# A nanobody against a Spo0A C-terminal domain-containing protein

The target is the sporulation initiation factor Spo0A C-terminal domain-containing protein from Cuneatibacter sp. NSJ-177.

Target sequence: MYTKLVKSVILRIAGRPTAIGYRQLTKAVTLVYQSGGTDRNLTTVIYPQIAEEMGSTPQTVARNIARAVEDCWEHGDRKNLEGIARRRLNEKPSPGELIYYIYQYCADMLDGRIKQ

Starting nanobody, numbered sequentially along the chain: QVQLQESGGGLVQAGGSLRLSCAASGNISSDDIMGWYRQAPGKEREFVAGIVDPSDTKYADSVKGRFTISRDNAKNTVYLQMNSLKPEDTAVYYCAVIDVGAGRSYPVILYWGQGTQVTVSS

Predicted structure:
Amino acid sequence: MYTKLVKSVILRIAGRPTAIGYRQLTKAVTLVYQSGGTDRNLTTVIYPQIAEEMGSTPQTVARNIARAVEDCWEHGDRKNLEGIARRRLNEKPSPGELIYYIYQYCADMLDGRIKQ
Amino acid sequence: QVQLQESGGGLVQAGGSLRLSCAASGNISSDDIMGWYRQAPGKEREFVAGIVDPSDTKYADSVKGRFTISRDNAKNTVYLQMNSLKPEDTAVYYCAVIDVGAGRSYPVILYWGQGTQVTVSS
Repeated sequence: MYTKLVKSVILRIAGRPTAIGYRQLTKAVTLVYQSGGTDRNLTTVIYPQIAEEMGSTPQTVARNIARAVEDCWEHGDRKNLEGIARRRLNEKPSPGELIYYIYQYCADMLDGRIKQ
Repeated sequence: QVQLQESGGGLVQAGGSLRLSCAASGNISSDDIMGWYRQAPGKEREFVAGIVDPSDTKYADSVKGRFTISRDNAKNTVYLQMNSLKPEDTAVYYCAVIDVGAGRSYPVILYWGQGTQVTVSS
């Protein structure tokens, strides 16, 4: 259920939804949700866990997710991205910022705290 | 646009059962998330149960084993079977639909019903 909502949100902000990093972005958001939304270190906890599950390296995971963030910014729907972040964005968000924007938006939606 | 109409609320004694229904009008996909939320006096609205299909359901810990969510796509209706009711279940129950549909329009849309009162007396 949570993962289905995350995938739907990512689809609405993605420029090129077949990009390699979007599957790993989905997993990163899901891992944050499973931890109860606590601050998790991306480079020491989240990316290594994705890398282990997918037969990759943390550096490759980081690169793929950064490319997905860039794709959202350069080729995606900026209005949808700002709607997910629930703020105006004057510059490309970091991977960590985007992960938490998606996490918080989807968690609040499922908890019934979003009106629109 | 989606409009939601709840029914089946009422007064029941503790240990009793109720079945809530929510009929949705408008364009609903079988992929959308349908759910029940509740709000007790002086408390924030909280998630109760959600369904996409029979293999993809979620329950709040406080209702697991007592409540069962189900969905009839032919009738665009979601149900909440509430068994072993407790005074703590007293709340206004809201039907909701999360439109995760096929469109790329921004963002996902959450629709709410008007609510139905459930009162569980001790």

All structures and outcomes here are computed, with no measured affinities behind them.

## CDR3 and CDR1

Trial 1 makes Pro107→Gln and Leu110→Gly in the starting nanobody, which serves as the template. In silico, the pair should lower affinity sharply. In CDR3, Pro107 grazes target Arg12 and Tyr105, and Leu110 rests against target Met109. The variant has no reliable pose. Lost loop rigidity or lost hydrophobic contact could be responsible.

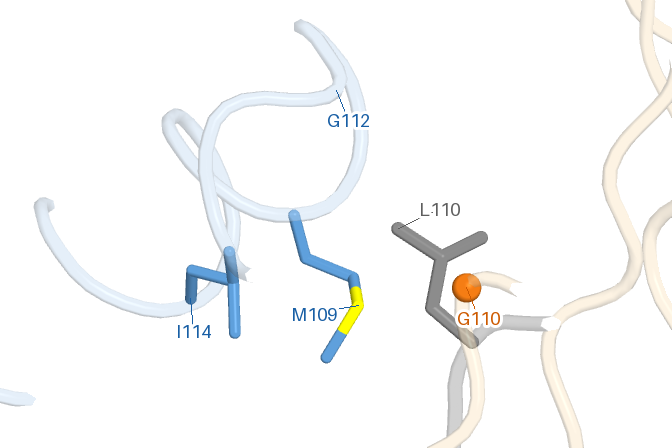
Leu110→Gly overlaid on the template's pose near target Met109, Gly112 and Ile114, with the old side chain gray, the new one orange and target residues blue. Dashes in these pictures mark polar contacts in a single prediction; the text follows the consensus of the predictions, so the two can differ.

Trial 2 tests Ile33→Asp in CDR1. This form is predicted to perform far worse than the template. Ile33 lies against target Met1, and with aspartate no convincing complex emerges. A carboxylate is costly to strip of water and probably makes a poor neighbour for methionine.

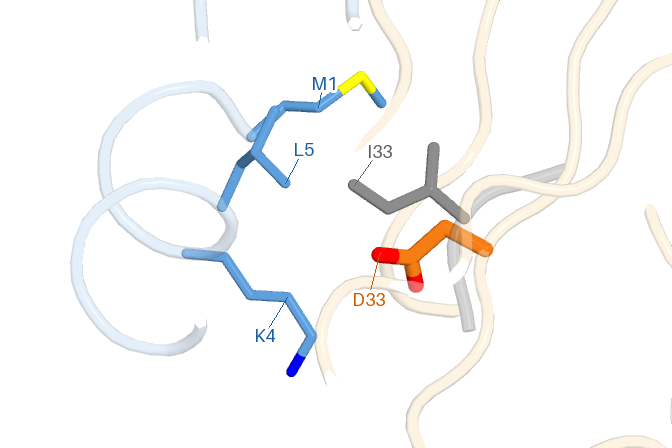
Ile33→Asp overlaid on the template's pose beside target Met1, Lys4 and Leu5.

## CDR2 and the middle of CDR3

With Ile51→Leu and Gly103→Asp applied in trial 3, binding is presumably maintained. Either side chain at CDR2 position 51 only brushes target Met1. In CDR3, Asp103 turns a marginal contact with target Arg12 into a backbone hydrogen bond, with no evident net benefit. The template stands.

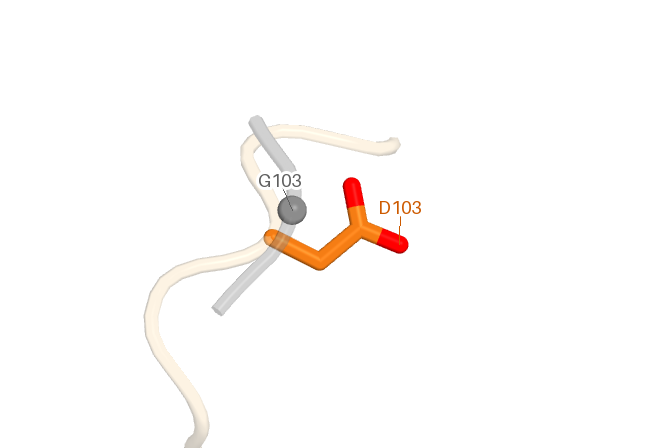
Gly103→Asp, with no target residue near enough to be drawn.

In trial 4, the predicted affinity conferred by Ser105→Gln roughly equals the template's. Ser105 skims target Arg12 and Asn80, and glutamine skims only Arg12. The longer polar side chain finds no firm partner and is not kept.

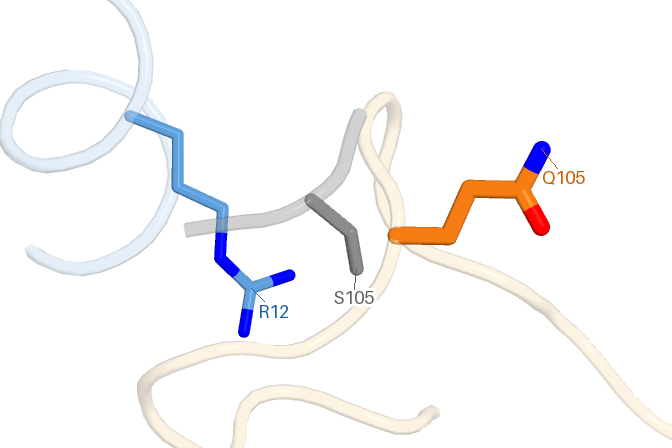
Ser105→Gln beside target Arg12.

For Val100→Ser with Arg104→Phe, in trial 5, the computed change in binding is a large decrease. Val100 sits against target Ser8 and forms a backbone hydrogen bond with it, while Arg104 bonds to the backbone of target Leu11 and Ala14. The variant cannot be placed with confidence. Serine offers less nonpolar surface and the phenyl ring cannot donate those bonds, so either may be at fault.

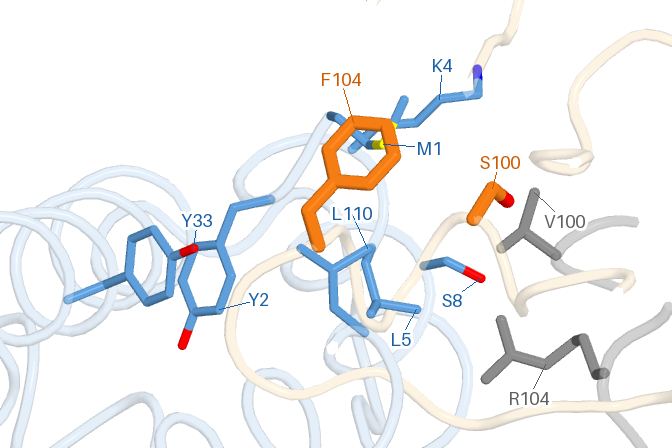
Val100→Ser and Arg104→Phe overlaid on the template's pose, with target residues including Met1, Lys4, Leu5 and Ser8.

Trial 6 makes Ser105→Asn, which in silico should leave affinity about the same. Asparagine gives up serine's faint contacts and has no lasting partner on the target. Position 105 appears to contribute little, and serine stays.

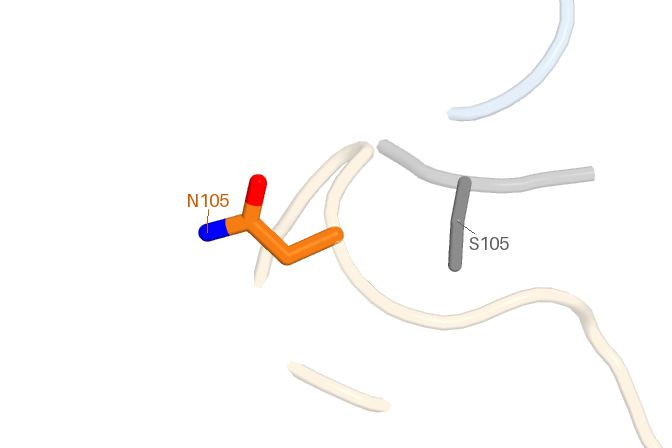
Ser105→Asn, with the old binder overlaid on the new pose and no target residue near enough to be drawn.

In trial 7, the Gly101→Ser form is predicted to perform better than the template, and it becomes the new template. Gly101 forms a backbone hydrogen bond with target Arg12, whereas serine only grazes that residue, so the contacts do not explain the gain. Serine may help by restricting the loop's flexibility.

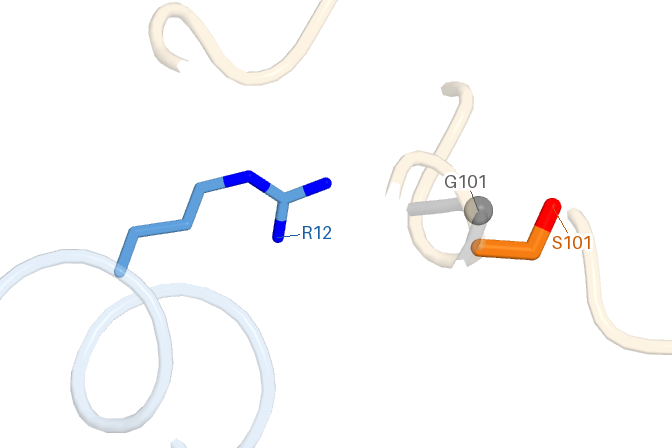
Gly101→Ser beside target Arg12.

## The flanks of CDR3

With Gly103→Ala and Leu110→Phe applied in trial 8, binding is presumably reduced. Position 103 remains marginal, and Phe110 keeps leucine's contacts with target Met109 and Gln116, including a backbone hydrogen bond to the latter. However, binder Ile98 loses target Met109 and Leu110, and framework Trp112 loses target Gly112. The bulky ring may push these neighbours away, although its effect is not isolated.

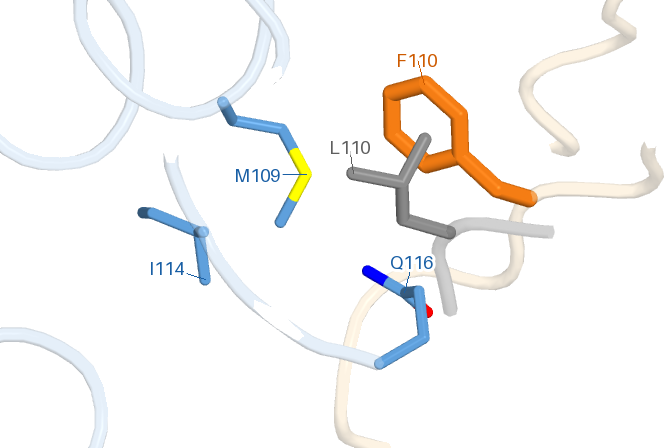
Leu110→Phe among target Met109, Ile114 and Gln116.

In trial 9, the modelled affinity conferred by Val100→Ile about matches the template's. Both β-branched side chains nestle against target Lys4, Leu5 and Ser8, and the backbone bond to Ser8 persists. The site seems to accommodate an extra carbon, although binder Asp31 loses its salt bridge to Lys4. Valine is retained.

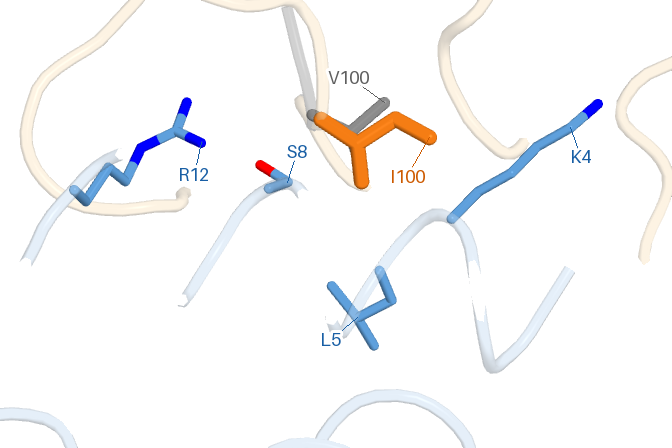
Val100→Ile among target Lys4, Leu5, Ser8 and Arg12.

For Val108→Ile, in trial 10, the predicted change in binding is an increase. Isoleucine preserves valine's contacts with target Arg12 and Met109 and its backbone bond to Gln116, and also reaches target Val9. Fuller packing against these helical residues plausibly outweighs the contact lost between binder Ile98 and target Leu110. Ile108 joins the template.

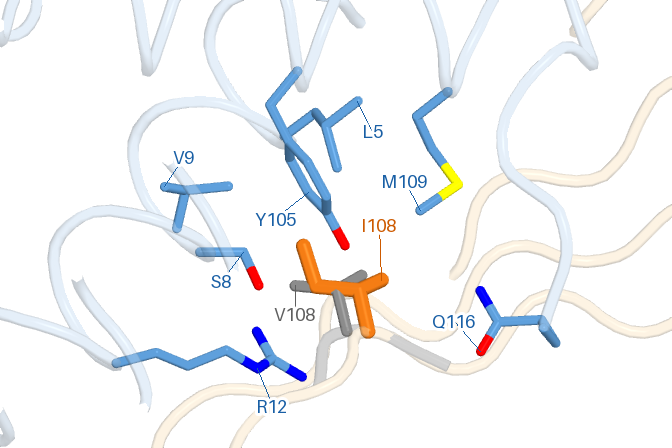
Val108→Ile with target residues including Val9, Arg12, Met109 and Gln116.

Trial 11 introduces Val100→Asn, which in silico should lower affinity greatly. Valine's fit against target Lys4, Leu5 and Ser8 gives way to an uncertain pose. Since isoleucine is tolerated, while asparagine and the earlier serine-containing pair are not, this position appears to need a nonpolar side chain.

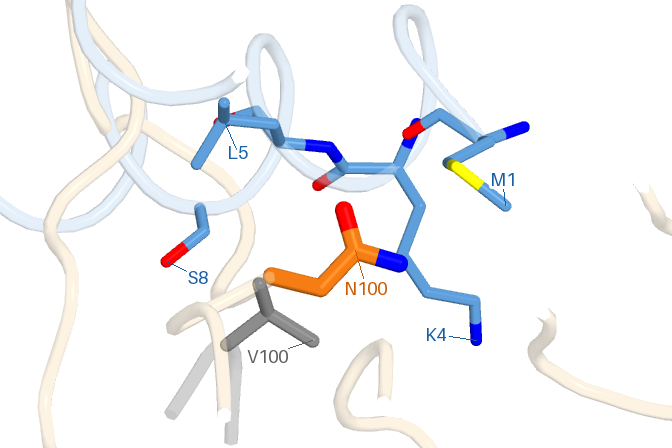
Val100→Asn overlaid on the template's pose near target Met1, Lys4, Leu5 and Ser8.

## CDR2 and the end of CDR3

In trial 12, the Lys58→Asp form is expected to perform worse than the template. Lys58, in CDR2, lies along target Met1 and hydrogen-bonds to target Tyr33. Aspartate loses the bond and scarcely reaches Met1, and a new contact between binder Phe47 and Met1 does not compensate. The short, charged side chain probably covers methionine poorly.

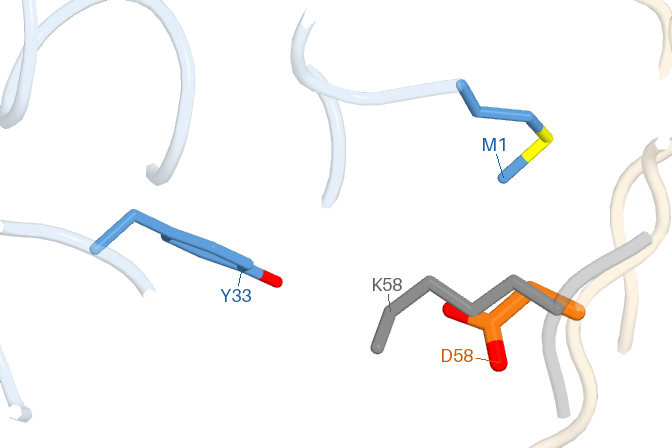
Lys58→Asp beside target Met1 and Tyr33.

With Gly50→Lys and Leu110→Phe applied in trial 13, binding is presumably much reduced. Gly50, in CDR2, is in slight contact with target Met1, and binder Leu110 meets target Met109 and Gln116. No dependable pose results. Phe110 allowed a pose in trial 8, so crowding by lysine may add to the damage, though the partner mutation and template both differ.

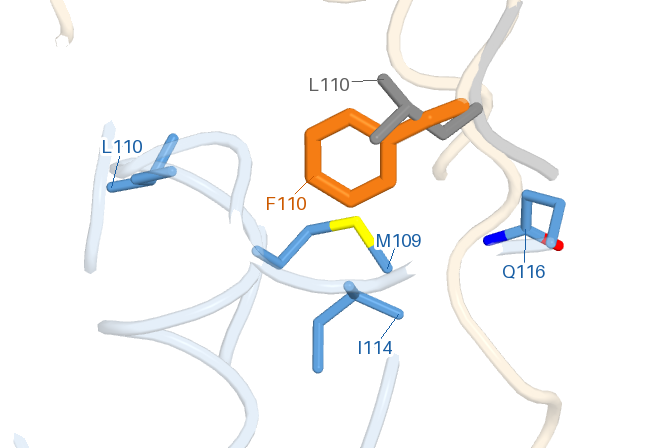
Leu110→Phe overlaid on the template's pose near target Met109, Leu110, Ile114 and Gln116.

## The tip of CDR3

In trial 14, the predicted affinity conferred by Gly103→Pro with Tyr106→Arg exceeds the template's, and both are carried forward. Gly103 only brushes target Leu11, while Tyr106 lies against target Asn80, Gly83, Ile84 and Tyr105 and bonds to the Gly83 backbone. Those contacts give way to backbone hydrogen bonds with target Arg12 from Pro103, Arg106 and neighbouring Ala102.

Binder Arg104 also regains its bond to target Leu11, and Ile98 its contact with target Leu110. Binder Ile108 loses its bond to target Gln116, and binder Leu110 leaves target Met109. The loop seems to reorganize around Arg12, perhaps braced by proline, but the two mutations' shares cannot be separated.

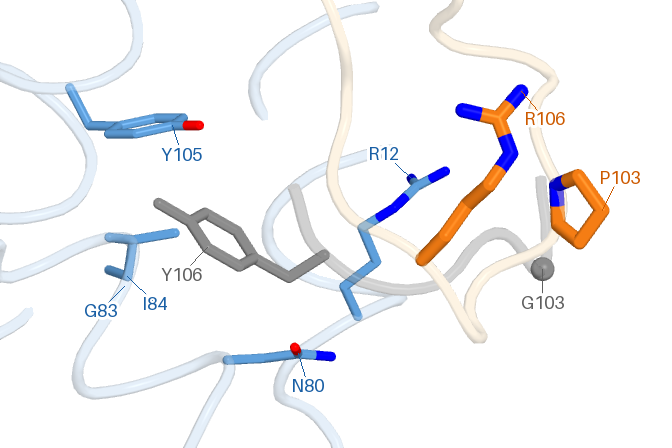
Gly103→Pro and Tyr106→Arg with target Arg12, Asn80, Gly83, Ile84 and Tyr105.

For Pro103→Ile, in trial 15, the computed change in binding is a large decrease. The backbone bond to target Arg12 fades to a glancing contact. Binder Val100 also loses target Leu5, and binder Leu110 loses target Gly112. Such scattered losses suggest that proline's ring helps shape the whole loop.

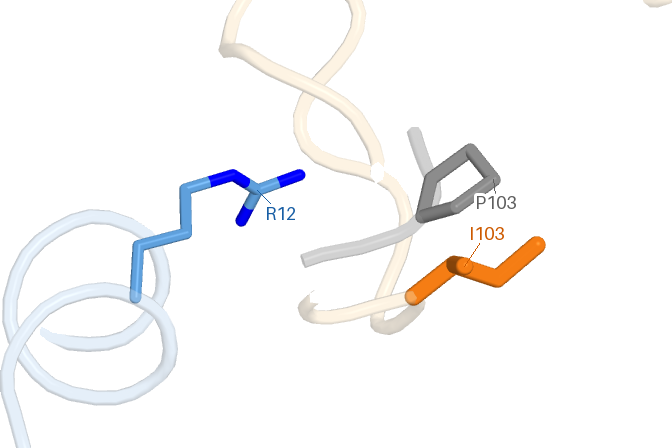
Pro103→Ile beside target Arg12.

Trial 16 makes Pro103→Glu, which in silico should lower affinity. Glutamate keeps the backbone bond to target Arg12, binder Ser101 gains one, and binder Leu110 returns to target Met109. Yet Ala102 loses its bond to Arg12, Val100 its bond to target Ser8, and Ile108 its contact with Met109. Loop shape again seems to matter more than a complementary charge, and proline stays.

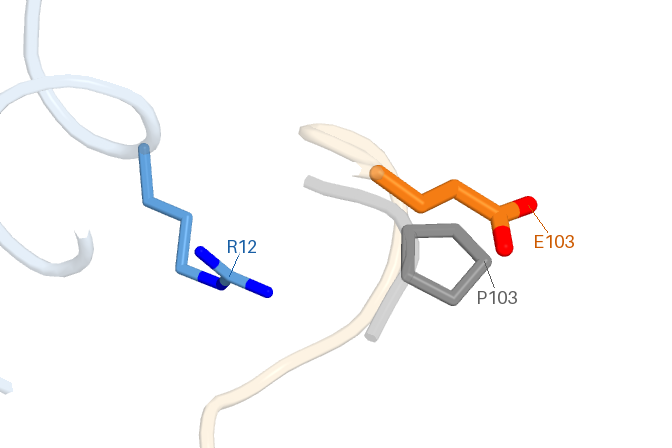
Pro103→Glu beside target Arg12.

## Polar contacts across the three loops

In trial 17, the form carrying Asp56→Val and Arg104→Tyr is predicted to perform far worse than the template. Asp56, in CDR2, touches target Met1 and bonds to its backbone, while Arg104 lies against target Leu11 and bonds to the backbone of Leu11 and Ala14. Val56 instead meets target Ser8 and Leu11, Tyr104 grazes target Met54, and Pro103 loses its bond to Arg12. The nanobody appears to shift once both polar anchors are gone.

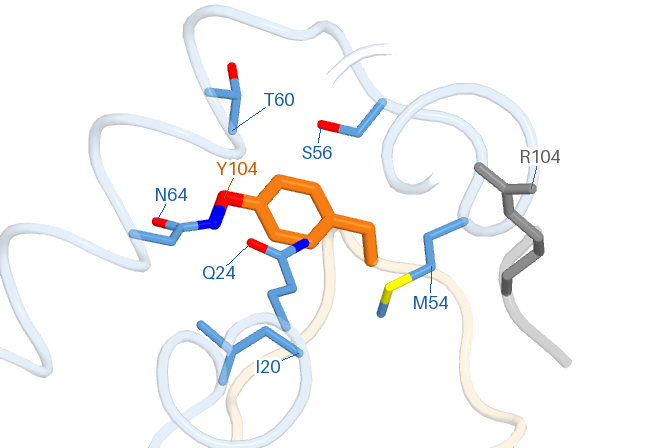
Arg104→Tyr, with the old binder overlaid on the new pose and target residues including Ile20, Gln24 and Met54.

With Asp31→Trp and Asp56→Leu applied in trial 18, binding is presumably greatly weakened. Asp31, in CDR1, forms a salt bridge with target Lys4, and Asp56 bonds to the Met1 backbone. Neither new side chain can reproduce these interactions, and the pose becomes uncertain. Trial 9 tolerates loss of the salt bridge, which points toward position 56 or tryptophan's bulk without settling the cause.

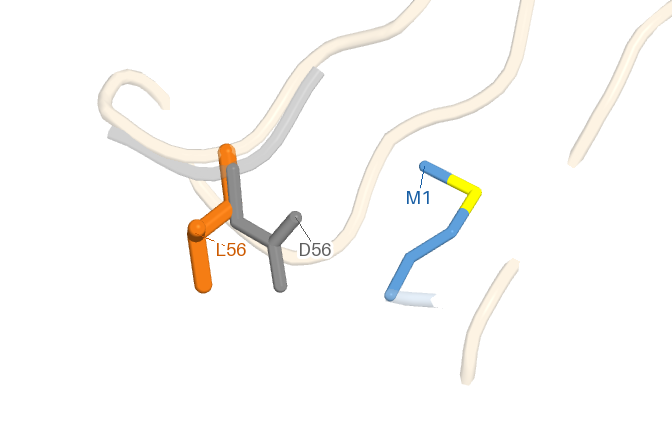
Asp56→Leu overlaid on the template's pose beside target Met1.

In trial 19, the expected affinity conferred by Lys58→Val is about equal to the template's. Valine keeps the contact with target Met1 but loses the bond to target Tyr33, and binder Ile98 loses target Leu110. Set beside Lys58→Asp, this suggests that covering Met1 matters more than the hydrogen bond. The template keeps lysine.

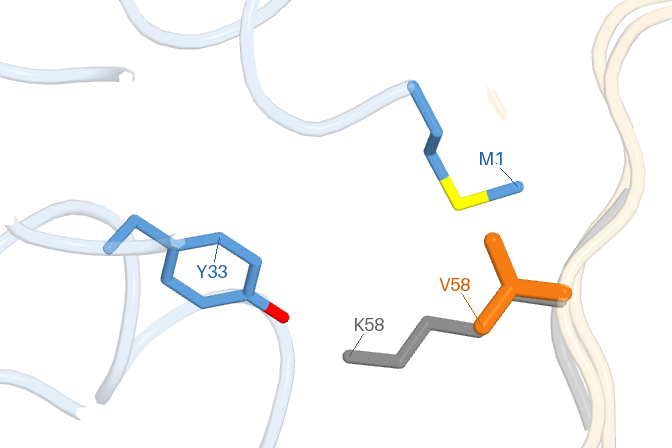
Lys58→Val beside target Met1 and Tyr33.

## The resulting design

The best design is the template from trial 14, carrying Gly101→Ser, Gly103→Pro, Tyr106→Arg and Val108→Ile. It is predicted to bind far better than the starting nanobody, with a confidently modelled interface.

Final sequence: QVQLQESGGGLVQAGGSLRLSCAASGNISSDDIMGWYRQAPGKEREFVAGIVDPSDTKYADSVKGRFTISRDNAKNTVYLQMNSLKPEDTAVYYCAVIDVSAPRSRPIILYWGQGTQVTVSS

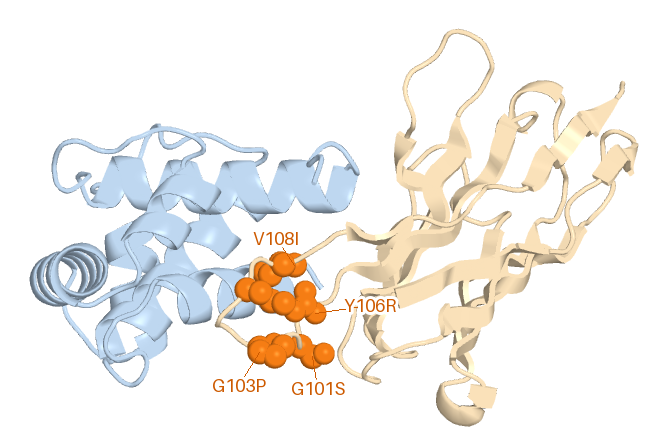
The whole final complex, with the target pale blue, the binder pale orange and side chains that differ from the start as orange spheres.

## What this target wants from a binder

The predictions favor aliphatic side chains along the target's N-terminal segment and first helix: isoleucine at binder position 33 against Met1, valine or isoleucine at 100 against Lys4, Leu5 and Ser8, and isoleucine at 108 reaching Val9 and Met109. Lysine or valine at 58 covers Met1. Binder Tyr37, Ile98, Leu110 and Trp112 meet the target stretch from Met109 to Gly112, although only Leu110 is varied here.

They also favor a CDR3 whose backbone engages target Arg12, as it does with Ser101, Pro103 and Arg106 in place. Binder Asp56 and Arg104, which bond to the target backbone, and Asp31, which pairs with Lys4, are best retained, though the evidence comes from paired mutations. Position 105 accepts each polar residue tried.

The predictions disfavor aspartate at binder positions 33 and 58, polar residues at 100, and isoleucine or glutamate in place of Pro103. Lysine at 50, glutamine at 107, and glycine or phenylalanine at 110 also warrant caution, since each appears only in pairs predicted to bind less well.